# Fitting a nanobody to a helical patch on an AraC/XylS-type domain

A tryptophan sits on a helix of this target, a Bacteroidales HTH AraC/XylS-type domain-containing protein, with a proline, a valine and an isoleucine nearby. A nanobody facing that patch was altered in successive variants, each compared with the template, the best design up to that point. All structures and binding outcomes here were computed, with nothing measured at the bench.

Target sequence: MKKKISDRDYRYKRDMAVRPVEWIRDYVMLDAKALLKSGKYTVQQVSDMLNFPNQSFFGTYFKKESGVSPKAYMSGK

Starting nanobody: QVQLAESGGGLVQPGGSLRLSCSASGGISNILAMGWYRQAPGKQRELVASISLLVFKRTNYADSVKGRFTISRDNVEKRVYLEMNNLKPEDTAVYYCNAVRNFISYWGQGTQVTVSS

Folding the sequences together gives this model.
């Protein structure tokens, strides 16, 4: 919890209830990107491995956080 | 809904040890992380330790507790533990269990830890 994340620090101070969500969100994104780029897993499999309720939820979350869909990310688009 | 139950708090002398336990019940599928936060009187709640329940196990510790506290998990029972060693008066606080399920944070009611001579 010692890394600098200026925009996330601001949101965190406005809503203390989201602090645990903030750090896990960062690591979920790091894990998602690594798994998607590995070439070993489908988008559904990555969703399951990261404990998302379903692939649709994961796709929406990933696109919101990264700017691109999981499928586009896998293909380098 | 996730319900969290903490236990293991108490009064201990400086240099002593305690083990906190937290169990999750209710809708416990899709829990992404669990952890411990603490709040001393007049202070904001702060991270003590957290552990992910993802494919890659990741832990975070506050600098003030590194080397003294260890978080661990039991994924089958959906429990987390905090082993607290070499306790100091500065560790006195209410300790809250936290779980993140579907990116929503849930909190226990807290357990008091008091480190005093």
């Amino acid at each position: 919890m010692k890394k600098k994340i200026s925009d996330r620090d601001y949101r965190y101070k406005r809503d203390m209830a989201v602090r645990p969500v903030e750090w896990i969100r960062d690591y979920v994104m790091l894990d998602a990107k690594a798994l998607l780029k590995s070439g070993k897993y489908t988008v559904q499999q990555v969703s399951d491995m990261l404990n998302f309720p379903n692939q649709s939820f994961f796709g929406t979350y990933f696109k919101k956080e990264s700017g691109v869909s999981p499928k586009a990310y896998m293909s380098g688009k | 809904q996730v319900q969290l139950a903490e236990s293991g708090g108490g009064l201990v002398q400086p240099g002593g040890s305690l083990r906190l336990s937290c169990s999750a019940s209710g809708g416990i599928s899709n829990i992404l992380a669990m952890g411990w936060y603490r709040q001393a009187p007049g202070k904001q709640r702060e991270l003590v330790a957290s552990i992910s329940l993802l494919v890659f196990k990741r832990t975070n510790y506050a600098d003030s507790v590194k080397g003294r506290f260890t978080i661990s998990r039991d994924n089958v029972e959906k429990r987390v533990y905090l082993e607290m060693n070499n306790l100091k008066p500065e560790d006195t606080a209410v300790y809250y269990c936290n779980a993140v399920r579907n990116f929503i944070s849930y909190w226990g009611q807290g357990t008091q830890v008091t480190v005093s001579s």

Numbering is sequential along each chain, with no antibody scheme. Initially, the nanobody's CDR1 lay by target I24 and N51, CDR2 stretched from target W23 to M49, and CDR3 covered target P20, V21 and nearby aromatics. All swaps are in the nanobody.

## 1. N30H+A33M+S105Y

N30H+A33M+S105Y was predicted to diminish binding. N30 had hydrogen-bonded to the target's N51 backbone, A33 had rested against target W23 and I24, and S105 had grazed target P20 and V21. The variant could not be placed reliably. All the new side chains were larger, so crowding is plausible, though no single swap can be blamed.

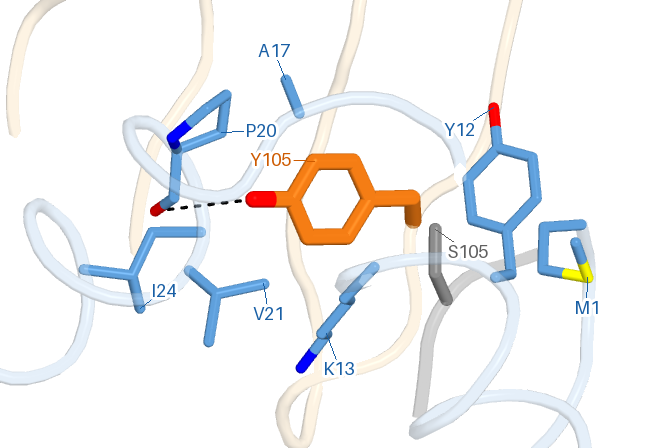
S105Y near target A17, P20 and V21, with the old side chain gray, the new one orange and target residues blue. Dashes in these pictures mark polar contacts in a single prediction; only those that persist from model to model count as bonds in the text.

## 2. S52F

With S52F, predicted affinity decreased. This CDR2 serine had only brushed target W23 and I24, and phenylalanine left the binding mode uncertain. A ring could suit that greasy surface, but may have lacked room in this template.

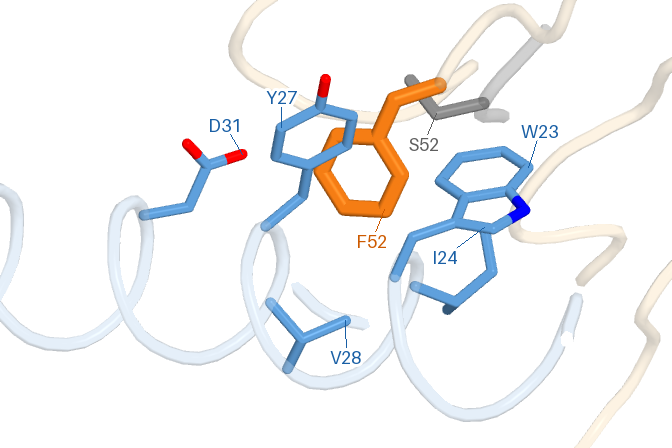
S52F beside target W23, I24, Y27 and V28.

## 3. L53N+S105E

L53N+S105E left predicted binding essentially unchanged. Position 53 kept its bond to target N51, made through its own backbone. In CDR3, E105 formed a salt bridge with target R19 and a hydrogen bond to the target's V21 backbone. Contacts lost at nanobody L32, F56 and F103 may have offset those gains.

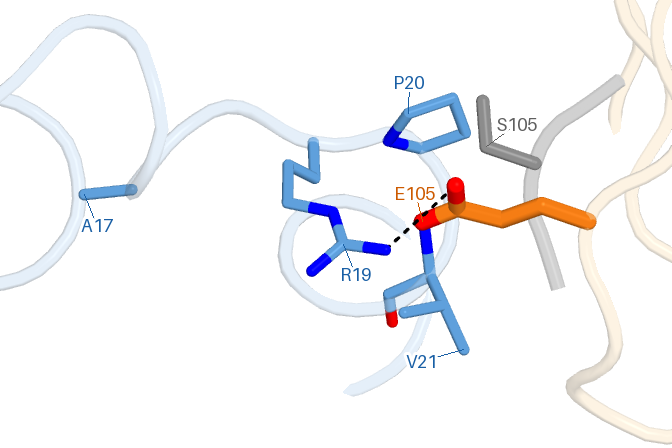
S105E among target R19, P20 and V21.

## 4. N98F+F103Y

For N98F+F103Y, predicted affinity held about level. Position 98 stayed against target P20. The more polar Y103 kept target V28, F52 and Y61 but lost V21, I24 and R25. CDR2 gained contacts around target L30, D31 and L35, perhaps compensating.

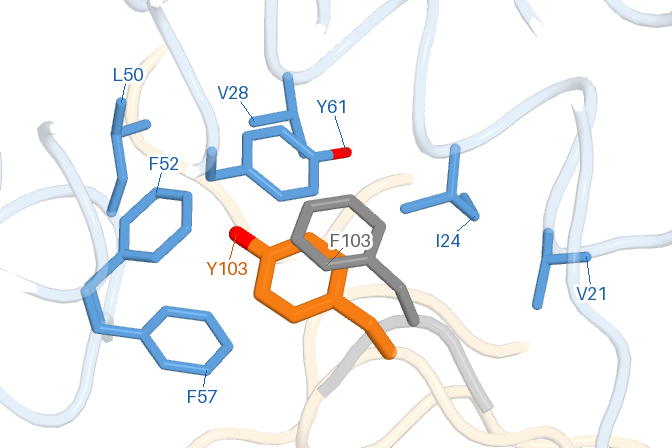
F103Y amid target V21, I24, V28, F52 and Y61.

## 5. I31Y

I31Y made little difference to predicted binding. Both residues bonded to target N51 through their own backbone, which probably explains the tolerance. Nanobody L32 lost target N51 and W107 lost target P20, at no evident cost.

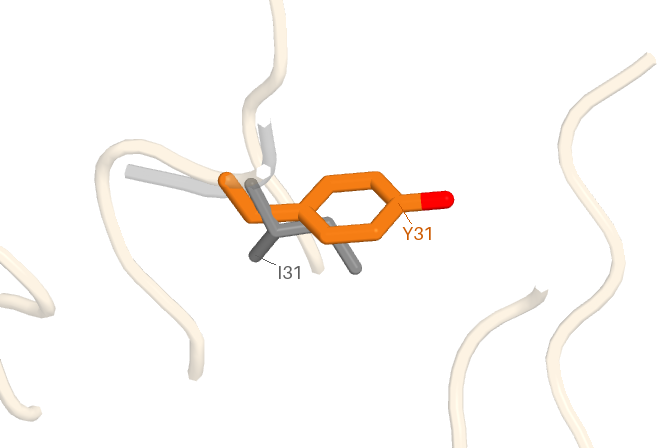
I31Y, with no target residue near enough to be drawn.

## 6. N98F

N98F alone was predicted to leave binding much as it was. Asparagine had touched target P20, and phenylalanine reached target W23 too. The added aromatic contact brought no clear benefit.

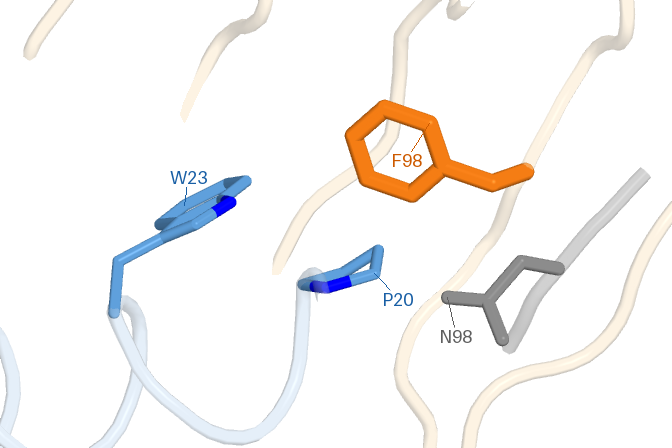
N98F next to target P20 and W23.

## 7. I51V

Predicted binding was effectively unchanged by I51V. Both side chains merely skimmed target W23, so trimming a methyl group from this CDR2 residue presumably cost little.

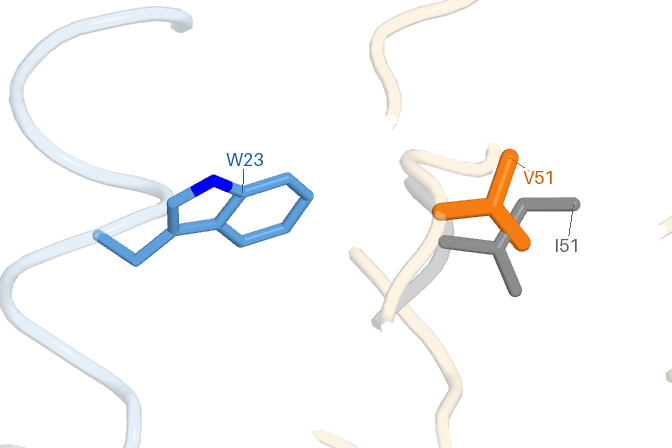
I51V near target W23.

## 8. L32H

L32H was predicted to boost binding. Leucine had leaned on target I24 and N51, whereas histidine hydrogen-bonded to the backbone of target L50. Where a target helix gives way to a loop, a compact polar ring may satisfy backbone groups that leucine cannot. This variant became the template.

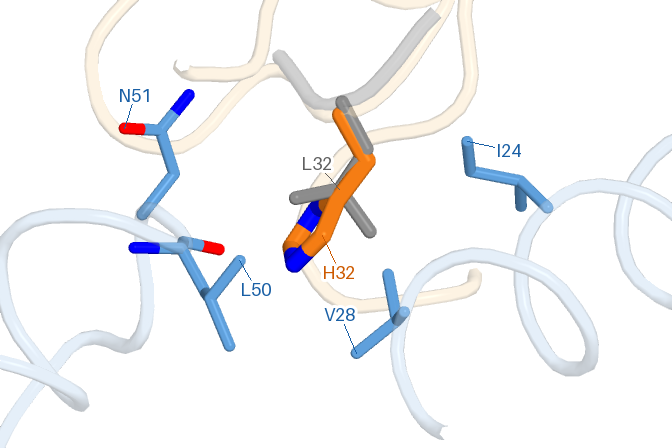
L32H by target I24, L50 and N51.

## 9. A33L+F56Y

A33L+F56Y was predicted to destabilize the complex. A33 had sat against target W23 and I24, and F56 against target D31 and L35, but the variant had no dependable placement. Leucine may have crowded the helix, although tyrosine's added hydroxyl could also have been responsible.

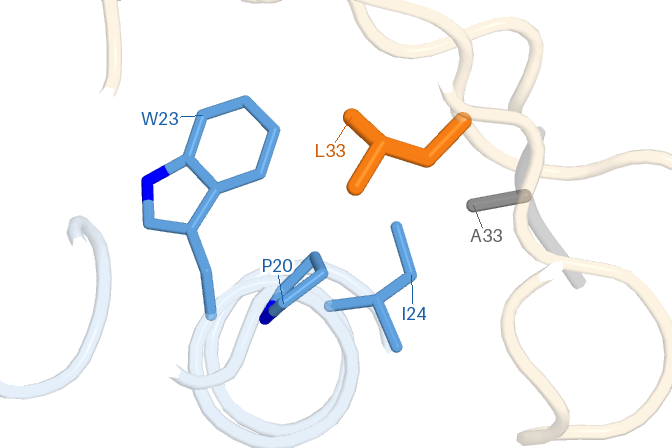
A33L facing target P20, W23 and I24.

## 10. S52F

On the H32 template, S52F reduced predicted binding. Serine's faint contact with target W23 and I24 again gave way to an uncertain complex. Histidine at 32 was evidently not enough to accommodate the ring.

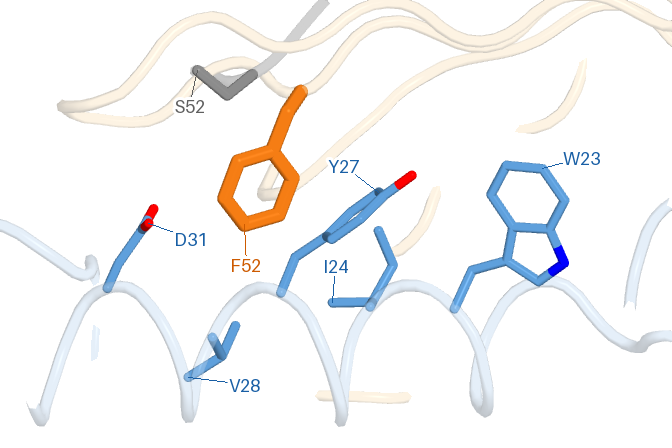
S52F alongside target W23, I24, Y27 and V28.

## 11. H32Y

Predicted affinity decreased with H32Y. Histidine had bonded to the target's L50 backbone, while the tyrosine variant had no trustworthy fit. Tyrosine can also donate a hydrogen bond, but may be too long for this spot.

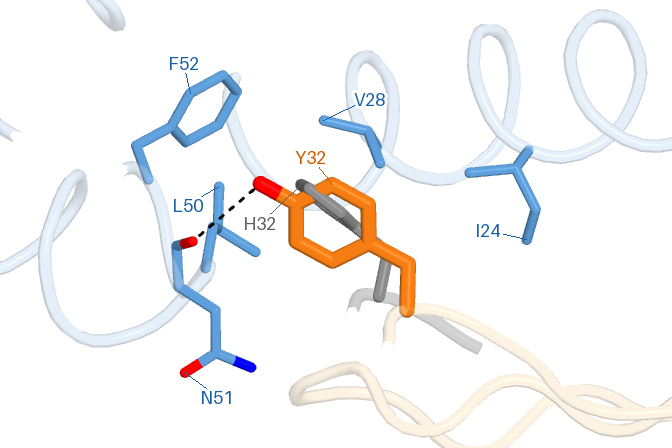
H32Y near target V28, L50, N51 and F52.

## 12. N30D+S50N+V100I

N30D+S50N+V100I had no appreciable effect on predicted binding. Position 30 remained marginal, near target N51 and P53. N50 stayed against target W23 but lost serine's hydrogen bond to it. I100 covered target P20, V21 and I24 just as valine had, reaching nothing new.

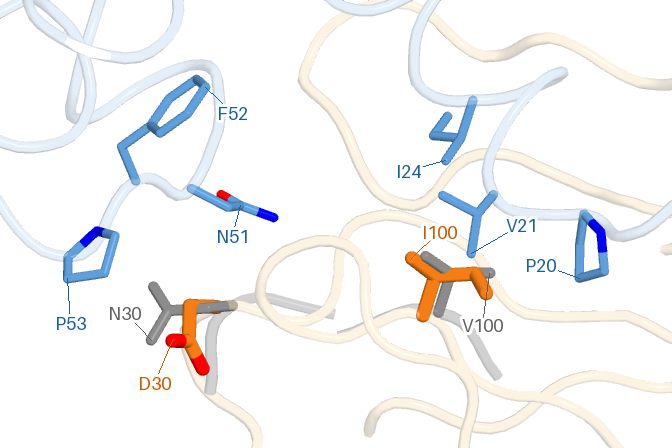
V100I and N30D with target P20, V21, I24, N51 and P53.

## 13. N30G+L54T

N30G+L54T was predicted to boost binding greatly. Position 30 still only grazed the target. L54 had touched target V28, L50 and N51, and the smaller threonine kept just L50. Around it, nanobody V55 gained a backbone-to-backbone hydrogen bond with target M49, F56 reached target L50, and H32 met target I24.

Less bulk may have let CDR2 settle closer, while glycine may have freed CDR1, but their contributions were not separated. Both swaps entered the template.

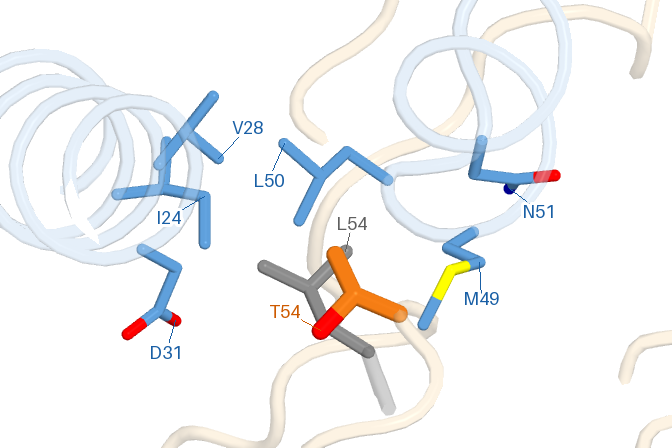
L54T beside target V28, M49, L50 and N51.

## 14. H32E+T54L+N102G

H32E+T54L+N102G sharply reduced predicted binding. In the template, H32 had contacted target I24 and F52, T54 target L50, and N102 target P53 and F57. The variant's position could not be resolved with confidence. A charge near hydrophobic residues, restored bulk and a lost CDR3 side chain could each have contributed.

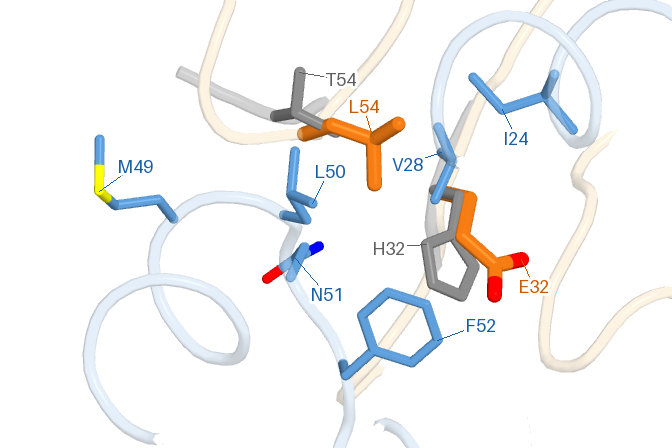
H32E and T54L near target I24, L50 and F52, with the variant overlaid on the earlier design's pose.

## 15. H32L+T54L

With H32L+T54L, predicted affinity decreased steeply. L32 kept target I24 but lost target F52. L54 regained target V28, while nanobody V55 lost its backbone bond to target M49, F56 lost target L50, and F103 lost target F57. This fits the idea that leucine at 54 holds CDR2 away, although position 32 changed too. G30 remained, so it apparently could not sustain the earlier gain alone.

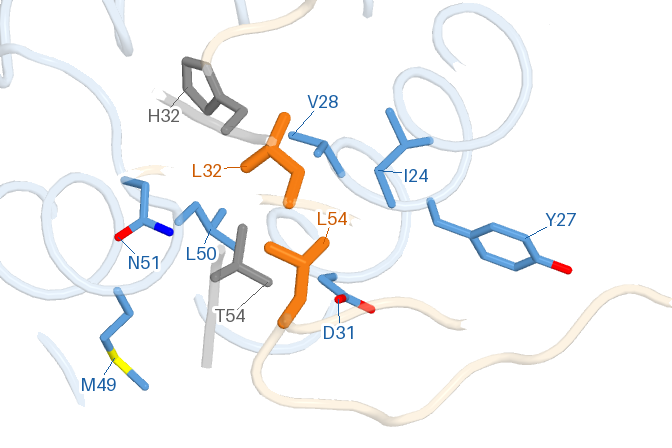
H32L and T54L among target I24, V28, M49 and L50.

## 16. S29A+A33G+V55T

S29A+A33G+V55T was predicted to diminish binding. Position 29 lost a faint touch on target P53. T55 kept valine's contacts and added a hydrogen bond to the target's M49 backbone. G33, however, lost target W23 and scarcely reached I24. The missing alanine methyl is a plausible cause, though it was not tested alone.

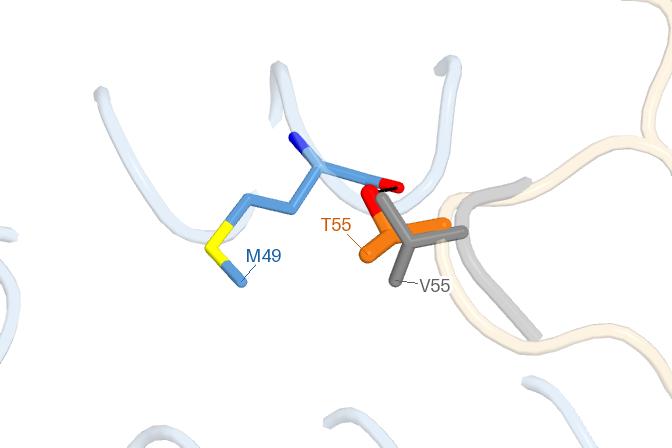
V55T against target M49.

## 17. S52F+R101K+S105D

S52F+R101K+S105D was predicted to stabilize the complex. Where serine had hardly reached the target, nanobody F52 nestled against target W23, I24, Y27 and V28. D105 lay against target P20 and V21 and hydrogen-bonded to the latter's backbone. Position 101 made no lasting contact before or after.

Nanobody G30 and R45 gained bonds to the backbone of target N51 and A17, respectively. H32 traded target I24 for V28, A33 lost target W23, and F103 lost target I24.

Why might the ring fit here, unlike in variants 2 and 10? Those carried L54, which also reached target V28, so T54 may have made room. Other residues differed too, leaving that an inference. All three swaps joined the template.

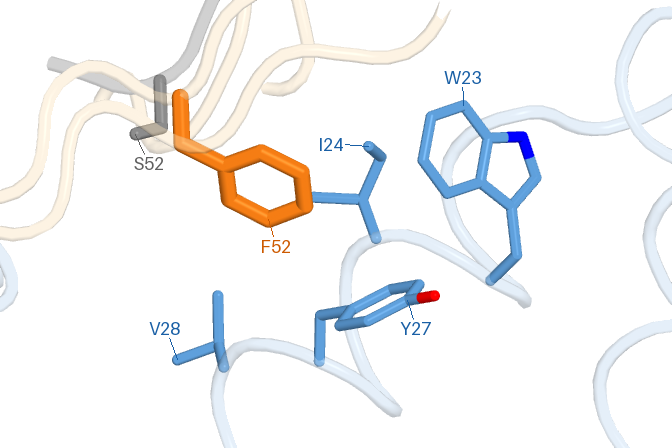
S52F with target W23, I24, Y27 and V28.

## 18. T54K

Predicted binding was reduced by T54K. Lysine touched target N51 instead of L50, and nanobody F52 lost target V28. A long, charged side chain seems to have disturbed a corner better suited to a short one.

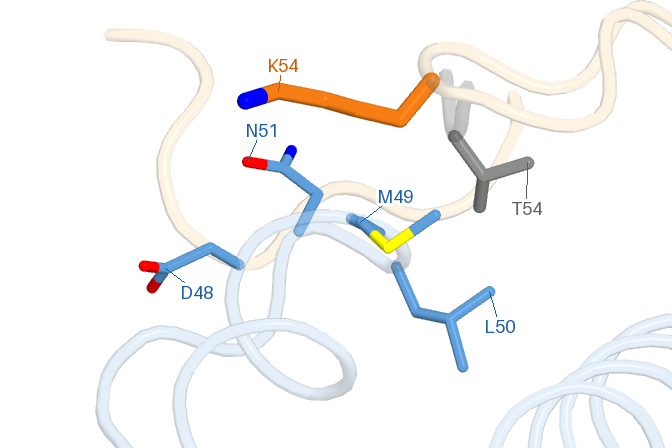
T54K near target L50 and N51.

## 19. R58Q

R58Q left predicted affinity roughly the same. Glutamine kept arginine's contact with target Y27 but lost the salt bridge to target D31, suggesting that this charge pair contributed little.

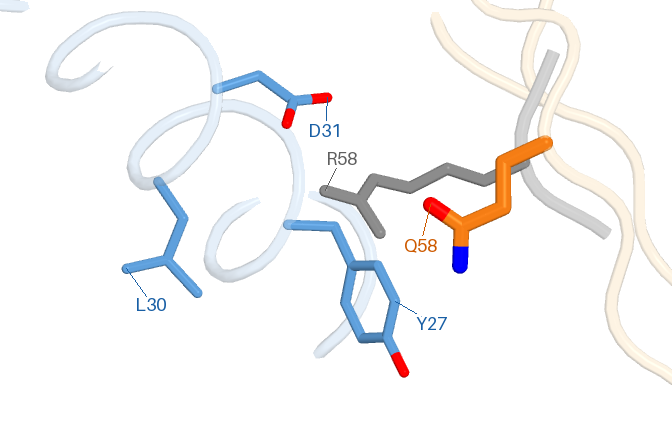
R58Q by target Y27, L30 and D31.

## What this target wants

The best design was variant 17, carrying N30G+L32H+S52F+L54T+R101K+S105D. Its interface was confidently modelled, and its predicted binding was far better than the starting nanobody's.

Final nanobody: QVQLAESGGGLVQPGGSLRLSCSASGGISGIHAMGWYRQAPGKQRELVASIFLTVFKRTNYADSVKGRFTISRDNVEKRVYLEMNNLKPEDTAVYYCNAVKNFIDYWGQGTQVTVSS

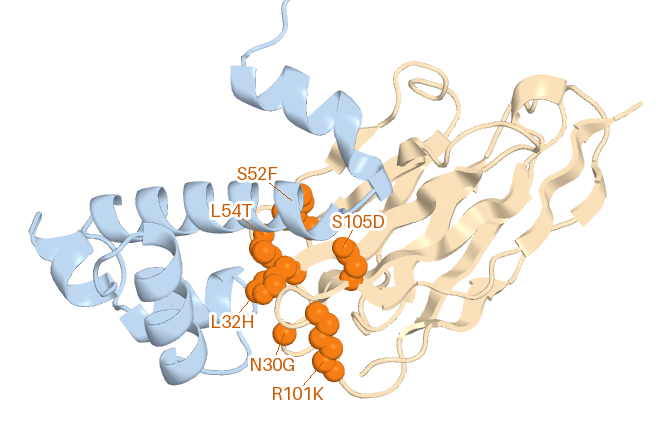
The whole final complex, with the target pale blue, the nanobody pale orange and side chains that differ from the start as orange spheres.

The predictions favor hydrophobic cover for the target's helix. Nanobody F52 lay across target W23, I24, Y27 and V28, V100 covered target P20, V21 and I24, and F103 reached target F52, F57 and Y61. The ring at 52 was favored only in a design that also had G30, T54, K101 and D105.

Around that core, they favor hydrogen bonds to the target's backbone: H32 to target L50, V55 to target M49, G30 to target N51 and D105 to target V21. Histidine at 32 was the only swap to improve predicted binding on its own. Short residues appear preferable nearby, with threonine at 54 and alanine at 33, though every replacement at 33 came with other swaps.

The predictions argue against tyrosine or leucine at 32, lysine and probably leucine at 54, and a ring at 52 while L54 remains. Positions 31, 51, 58 and 98 tolerated the swaps tried, and neither an added aromatic contact at 98 nor the salt bridge at 58 made a clear difference to predicted binding.